# Tuning a nanobody against a bacterial UspA domain

The target was a bacterial protein containing a UspA (universal stress protein) domain, and the binder was a 126-residue nanobody.

Target sequence: MFPCSEGGRTMYKKILFCTCLTEYCEHVFQFSLNMARENGARLWIYHGLGRLNMAQDETEEEIRKAEARVIDAYVDTMKGEGFDNYSINVSDGDVVSEIVKLARNADVDLIIMGTGTTVPMQAGEDVRVGPLGSVTMDTLLWSPCPVLVIPPALVPGLTRR

Starting nanobody: QVQLVESGGGLVQAGDSLRLSCAASGRIFSTYTVAWFRQAPGKEREFVAAIGRSDGTTYYADSVRGRFTISKDNAKNTVNLRMNSLKSEDTAIYYCAASPWYLGSGYDAEENYFYWGQGTQVTVSS

Residues are numbered sequentially along each chain, without an antibody numbering scheme. All structures and binding outcomes here were computed, and none was measured.

The starting nanobody laid its CDR3 loop along the edge of a target β-strand. Its W101 rested against target W44, S87, I88, N89 and L102, while its Y102 covered target I71, Y86 and I88. Backbone hydrogen bonds tied binder Y102 and G104 to the strand. Nearby, binder S105 bonded to target R42 and D84, and binder F114 sat on target W44, N105 and A106. CDR1 and CDR2 met a helix, where binder R53 formed a salt bridge with target E67.

Each design added mutations to the best nanobody so far, called the parent.

## 1. R53E

The nanobody with R53E was predicted to bind less tightly than the parent. This CDR2 arginine had paired with target E67, and glutamate put a negative charge beside that same acid. Trading attraction for repulsion probably explained the loss.

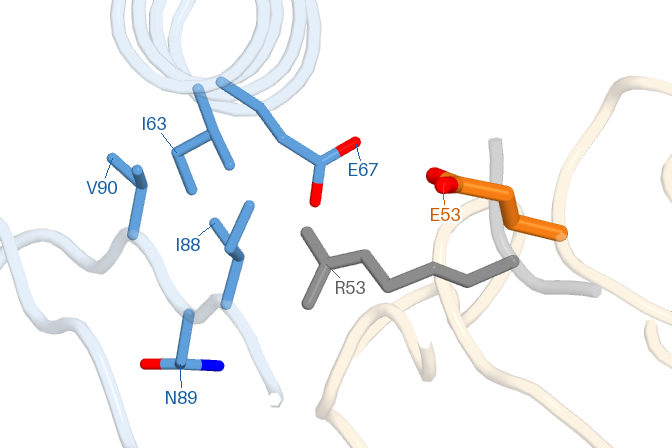
R53E near target I63, E67 and N89, with the old side chain gray, the new one orange and target residues blue. Dashes in these pictures mark polar contacts in a single prediction; the text follows the consensus of the predictions, so the two can differ.

## 2. S30F, Y102D, N112S

Adding S30F, Y102D and N112S loosened the modelled grip. Binder F30 found target E60 and I63, while S112 gave up a faint touch on target R42 and W44. Binder D102 kept its backbone bond but lost the ring's packing and brought negative charge near target E67. That made it a plausible culprit, though it was not tested alone.

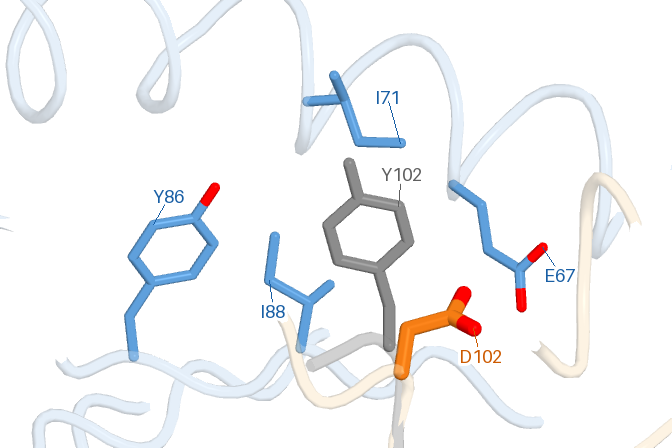
Y102D with target E67, I71, Y86 and I88.

## 3. Y102W

The computed verdict on Y102W was reduced binding. Tryptophan covered the same target residues as tyrosine, I71, Y86 and I88, and preserved the backbone bond. The contacts did not explain the drop.

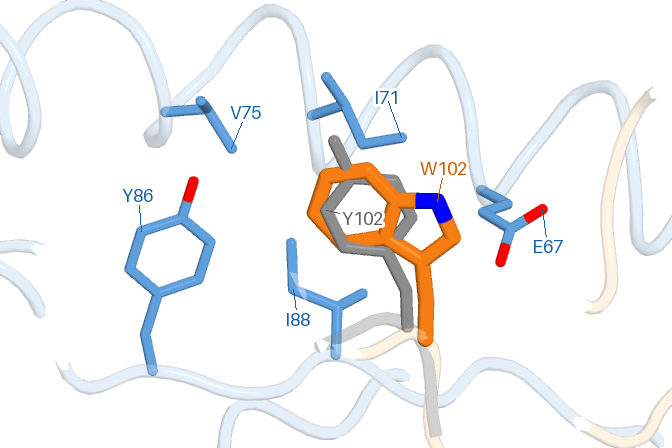
Y102W among target I71, V75, Y86 and I88.

## 4. F29S

With F29S, the nanobody was expected to bind more tightly, and it became the parent. Neither side chain at this CDR1 position held a steady contact with the target, but binder R27 now lay against target E60. Removing the bulky ring may have let the loop settle differently.

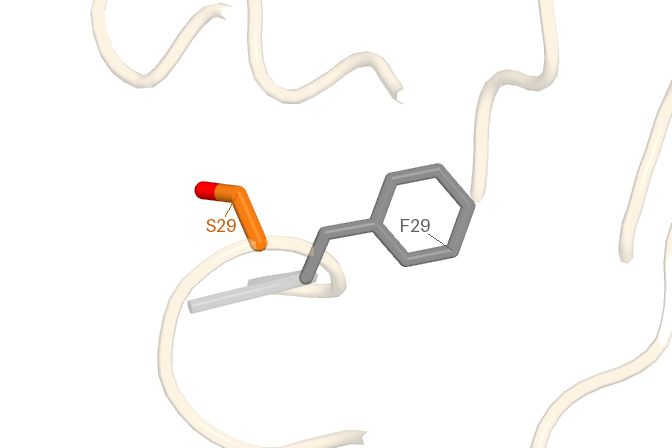
F29S, with no target residue close enough to draw.

## 5. R53Y, W101L, Y102H

Introducing R53Y, W101L and Y102H sharply weakened the predicted hold, leaving no reliable binding arrangement. The mutations removed the charge that paired with target E67 and shrank both aromatic residues along the target strand. Their separate costs could not be told apart.

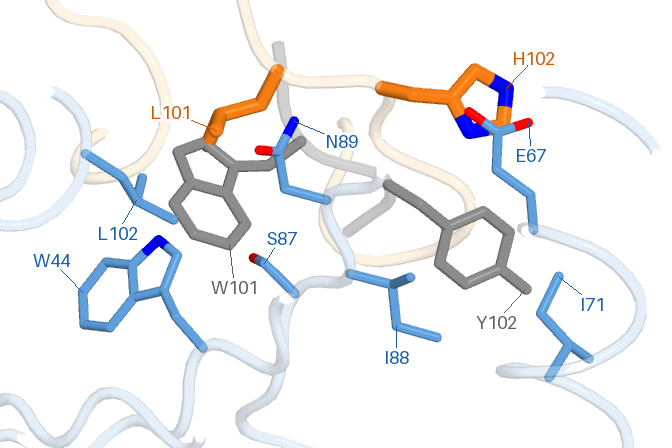
W101L and Y102H with target W44, I71, I88 and L102.

## 6. R53W, P100L, N112D

For R53W, P100L and N112D, the prediction was much poorer binding. In the parent, binder R53 had bonded to target E67 and V90, P100's backbone had bonded to target N89, and N112 had grazed target R42 and W44. The variant could not be placed with confidence, so no new contacts pointed to a cause.

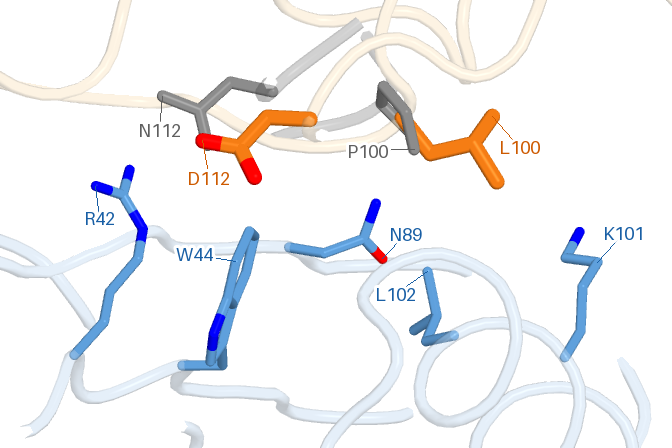
P100L and N112D near target R42, W44, N89 and L102.

## 7. R53S, S105T, G106N

The design carrying R53S, S105T and G106N was predicted to bind far less well than the parent. Binder S53 lost the salt bridge to target E67, and T105 lost serine's hydrogen bonds to target R42 and D84. Binder N106 made new bonds to the target backbone at D84 and Y86, but G104's bond to that Y86 disappeared. The new bonds apparently could not replace the old network.

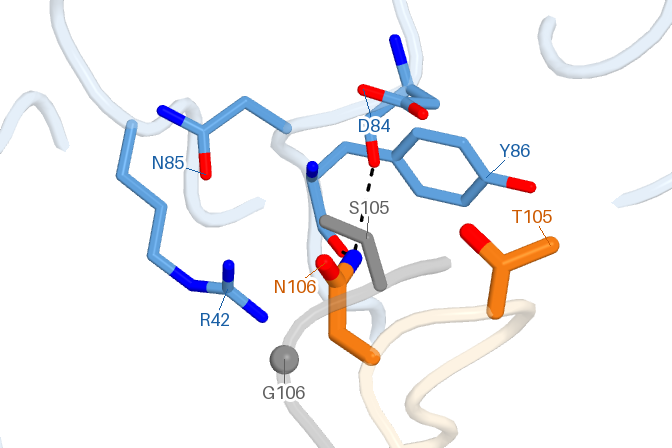
S105T and G106N beside target R42, D84, N85 and Y86.

## 8. G52Q, L103D, N112L

Putting G52Q, L103D and N112L into the parent relaxed its predicted grip. Binder Q52 stayed clear of the target, D103 gained a salt bridge to target R42 and a hydrogen bond to S87, and L112 leaned on target W44. However, binder S105 lost its backbone bond to target R42, and binder S54 its bond to target E67. Attractive new contacts had come at the expense of existing ones.

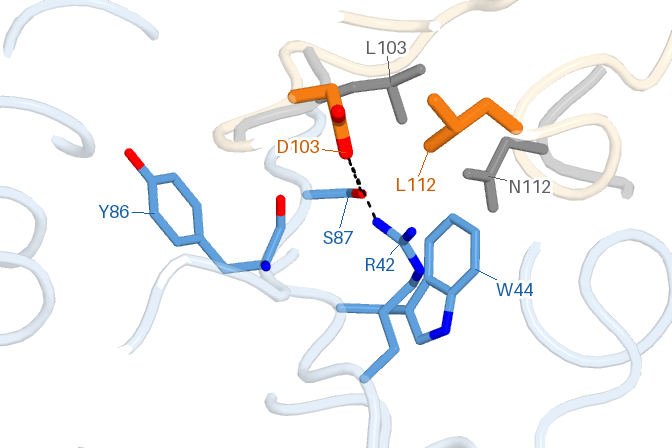
L103D and N112L with target R42, W44, Y86 and S87.

## 9. Y102F, G106L, N112D

The modelled result of Y102F, G106L and N112D was a large fall in binding. Binder F102 kept target I71 and I88 but let go of Y86. Binder L106 pressed against target R42, N85 and Y86, and D112 paired with that arginine. Meanwhile, binder G104 and S105 lost their bonds to target Y86 and R42, suggesting that this turn of CDR3 had been crowded.

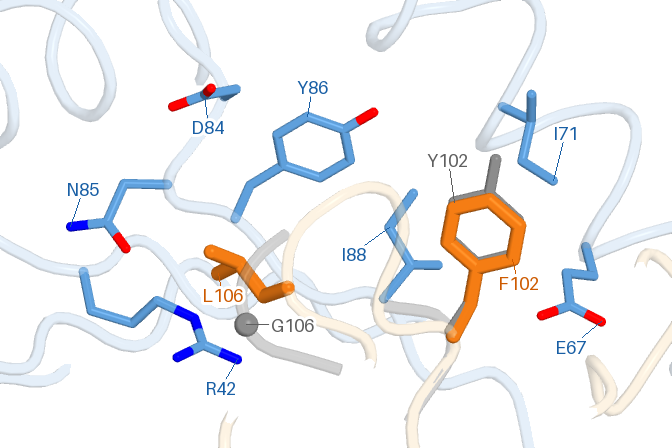
Y102F and G106L with target R42, I71, N85, Y86 and I88.

## 10. G52R, P100D

The nanobody with G52R and P100D was expected to bind more strongly and took over as parent. Binder D100 kept proline's backbone bond to target N89 and added contact with target L102, while R52 had no steady partner. Elsewhere, binder R27 paired with target D92 and binder Y115 bonded to target N105, although R53 lost its salt bridge. The gain may have come from this broader resettling, and neither mutation could claim it alone.

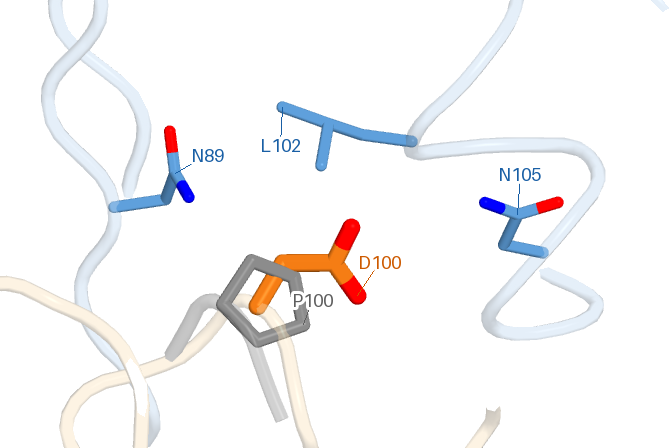
P100D near target N89, L102 and N105.

## 11. S29T, W101Y, Y102R

Adding S29T, W101Y and Y102R greatly loosened the computed grip, and no dependable pose emerged. Binder S29 had only brushed the target helix, whereas W101 and Y102 had supplied much of the packing on the strand. A smaller ring at 101 and a charge beside target I71 and I88 were the likelier causes.

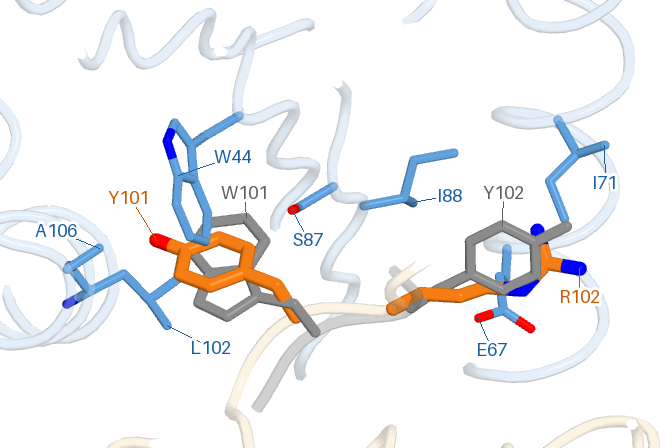
W101Y and Y102R, laid onto the parent's pose, with target W44, I71, I88 and L102.

## 12. S105T

The predicted verdict on S105T was much weaker binding. Threonine kept the backbone bond to target R42 and still touched D84, but lost serine's other hydrogen bonds to both. It adds only a methyl group, which perhaps kept the hydroxyl from pointing at its partners. This mutation alone could therefore have accounted for a large drop in design 7.

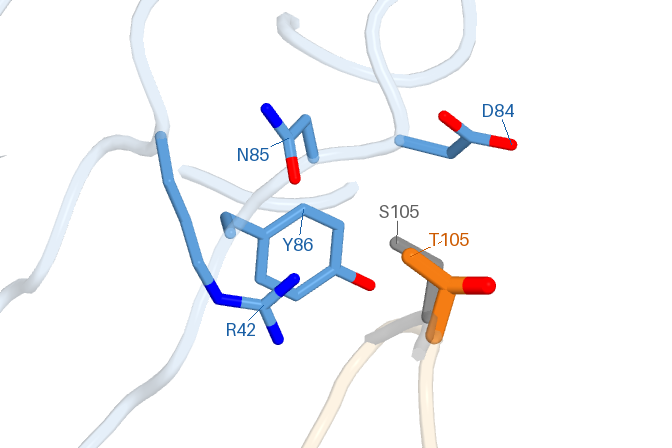
S105T beside target R42, D84, N85 and Y86.

## 13. T31S, R53W, G104P

With T31S, R53W and G104P, the nanobody was predicted to hold on more firmly, and all three were carried forward. Binder S31 hydrogen-bonded to target E67 and the backbone of V90, where threonine had mostly packed. Binder S29 and S30 also gained bonds to target E60, so small hydroxyl groups seemed to suit this acidic helix.

Binder P104, lacking a backbone NH, traded glycine's hydrogen bond with target Y86 for packing against it. W53 made no steady contact, but neither had R53 in this parent, which probably made the arginine dispensable. No mutation's share of the gain was isolated.

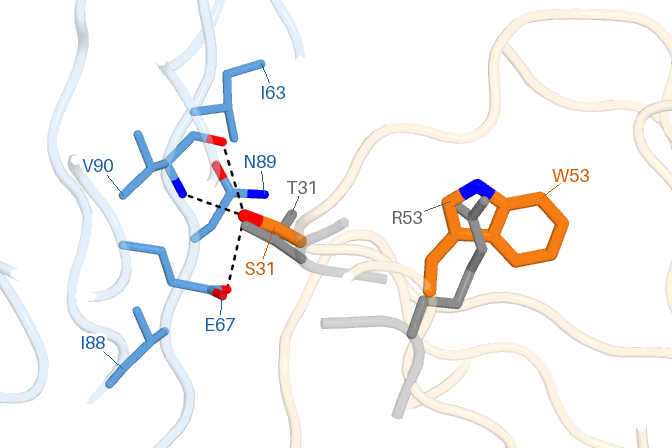
T31S and R53W near target I63, E67, N89 and V90.

## 14. L103W

Placing L103W in the parent badly weakened its modelled hold. Leucine had only skimmed target R42 and S87. Tryptophan landed on target W44, S87, I88 and N89, the patch that binder W101 had occupied, and the nanobody shifted. Binder R27 lost its salt bridges to target E60 and D92, and binder R52 came close to the like-charged target R64. The new ring seemed to compete for an already filled site.

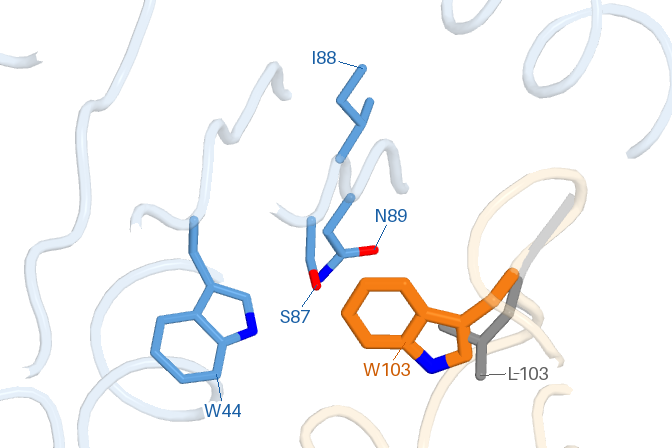
L103W with target W44, S87, I88 and N89, the old binder laid onto the new pose.

## 15. S105F

The computed outcome of S105F was a steep loss of binding. The bonds to target R42 and D84 vanished and the nanobody adopted a different pose. Binder F105 sat against target I71, V75, Y86 and I88, roughly where Y102 had been. Together with the threonine result, this suggested that position 105 needed a small, unbranched polar residue.

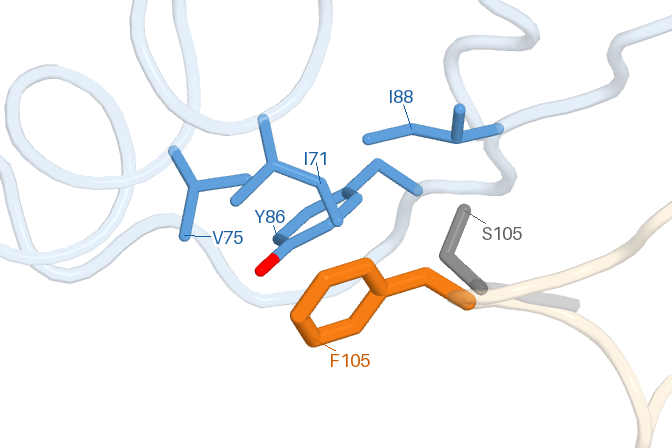
S105F with target I71, V75, Y86 and I88, the old binder laid onto the new pose.

## 16. Y102E

The nanobody with Y102E was expected to bind far more weakly, and its position on the target became uncertain. Tyrosine had covered target I71 and I88. Glutamate probably suited those greasy side chains poorly and risked repulsion from target E67, echoing the aspartate in design 2.

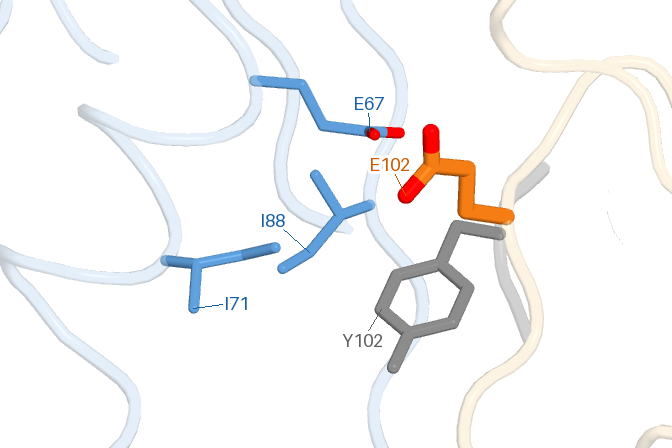
Y102E, laid onto the parent's pose, with target E67, I71 and I88.

## 17. G106W, F114H

Adding G106W and F114H cost much of the predicted grip. Where glycine had scarcely met target R42, binder W106 spread over R42, N85 and Y86. Binder H114 bonded to the backbone of target N105 but lost phenylalanine's packing on target W44 and A106. Binder S29 and S30 each lost a bond to target E60 too. Either mutation could have been responsible.

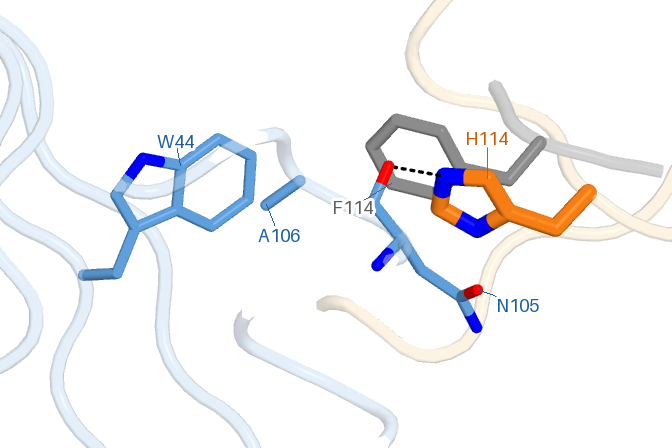
F114H with target W44, N105 and A106.

## What the target wanted

The best nanobody was design 13, predicted to bind far better than the start and modelled with a confident interface. It carried F29S, T31S, G52R, R53W, P100D and G104P.

Final nanobody: QVQLVESGGGLVQAGDSLRLSCAASGRISSSYTVAWFRQAPGKEREFVAAIRWSDGTTYYADSVRGRFTISKDNAKNTVNLRMNSLKSEDTAIYYCAASDWYLPSGYDAEENYFYWGQGTQVTVSS

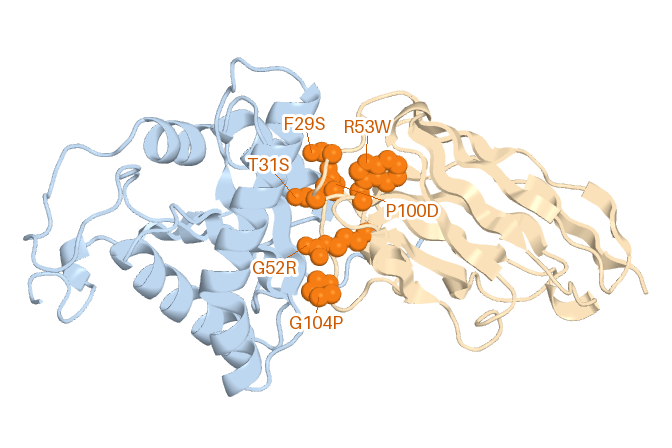
The final complex, with the target pale blue, the binder pale orange and side chains that differ from the start as orange spheres.

The predictions favored an aromatic CDR3 core. Binder W101 and F114 packed around target W44, while binder Y102 covered target I71 and I88 and bonded to the strand's backbone. Tyrosine beat even tryptophan at 102, though the residues at 101 and 114 were only ever changed alongside others. At binder 105, the predictions favored serine, bonding to target R42 and D84.

Toward the target's acidic helix, they favored small hydrogen-bonding and positive side chains. In the final model, binder S29, S30 and S31 bonded to target E60 or E67, binder R27 paired with target E60 and D92, and binder R52 had reached target E67.

The changes to avoid were acids near target E67, a large ring at binder 103, and branching or bulk at binder 105. Every design that enlarged binder G106 also fared poorly, though always with other mutations. New contacts seldom paid off in these predictions when they disturbed the way CDR3 lay along the strand.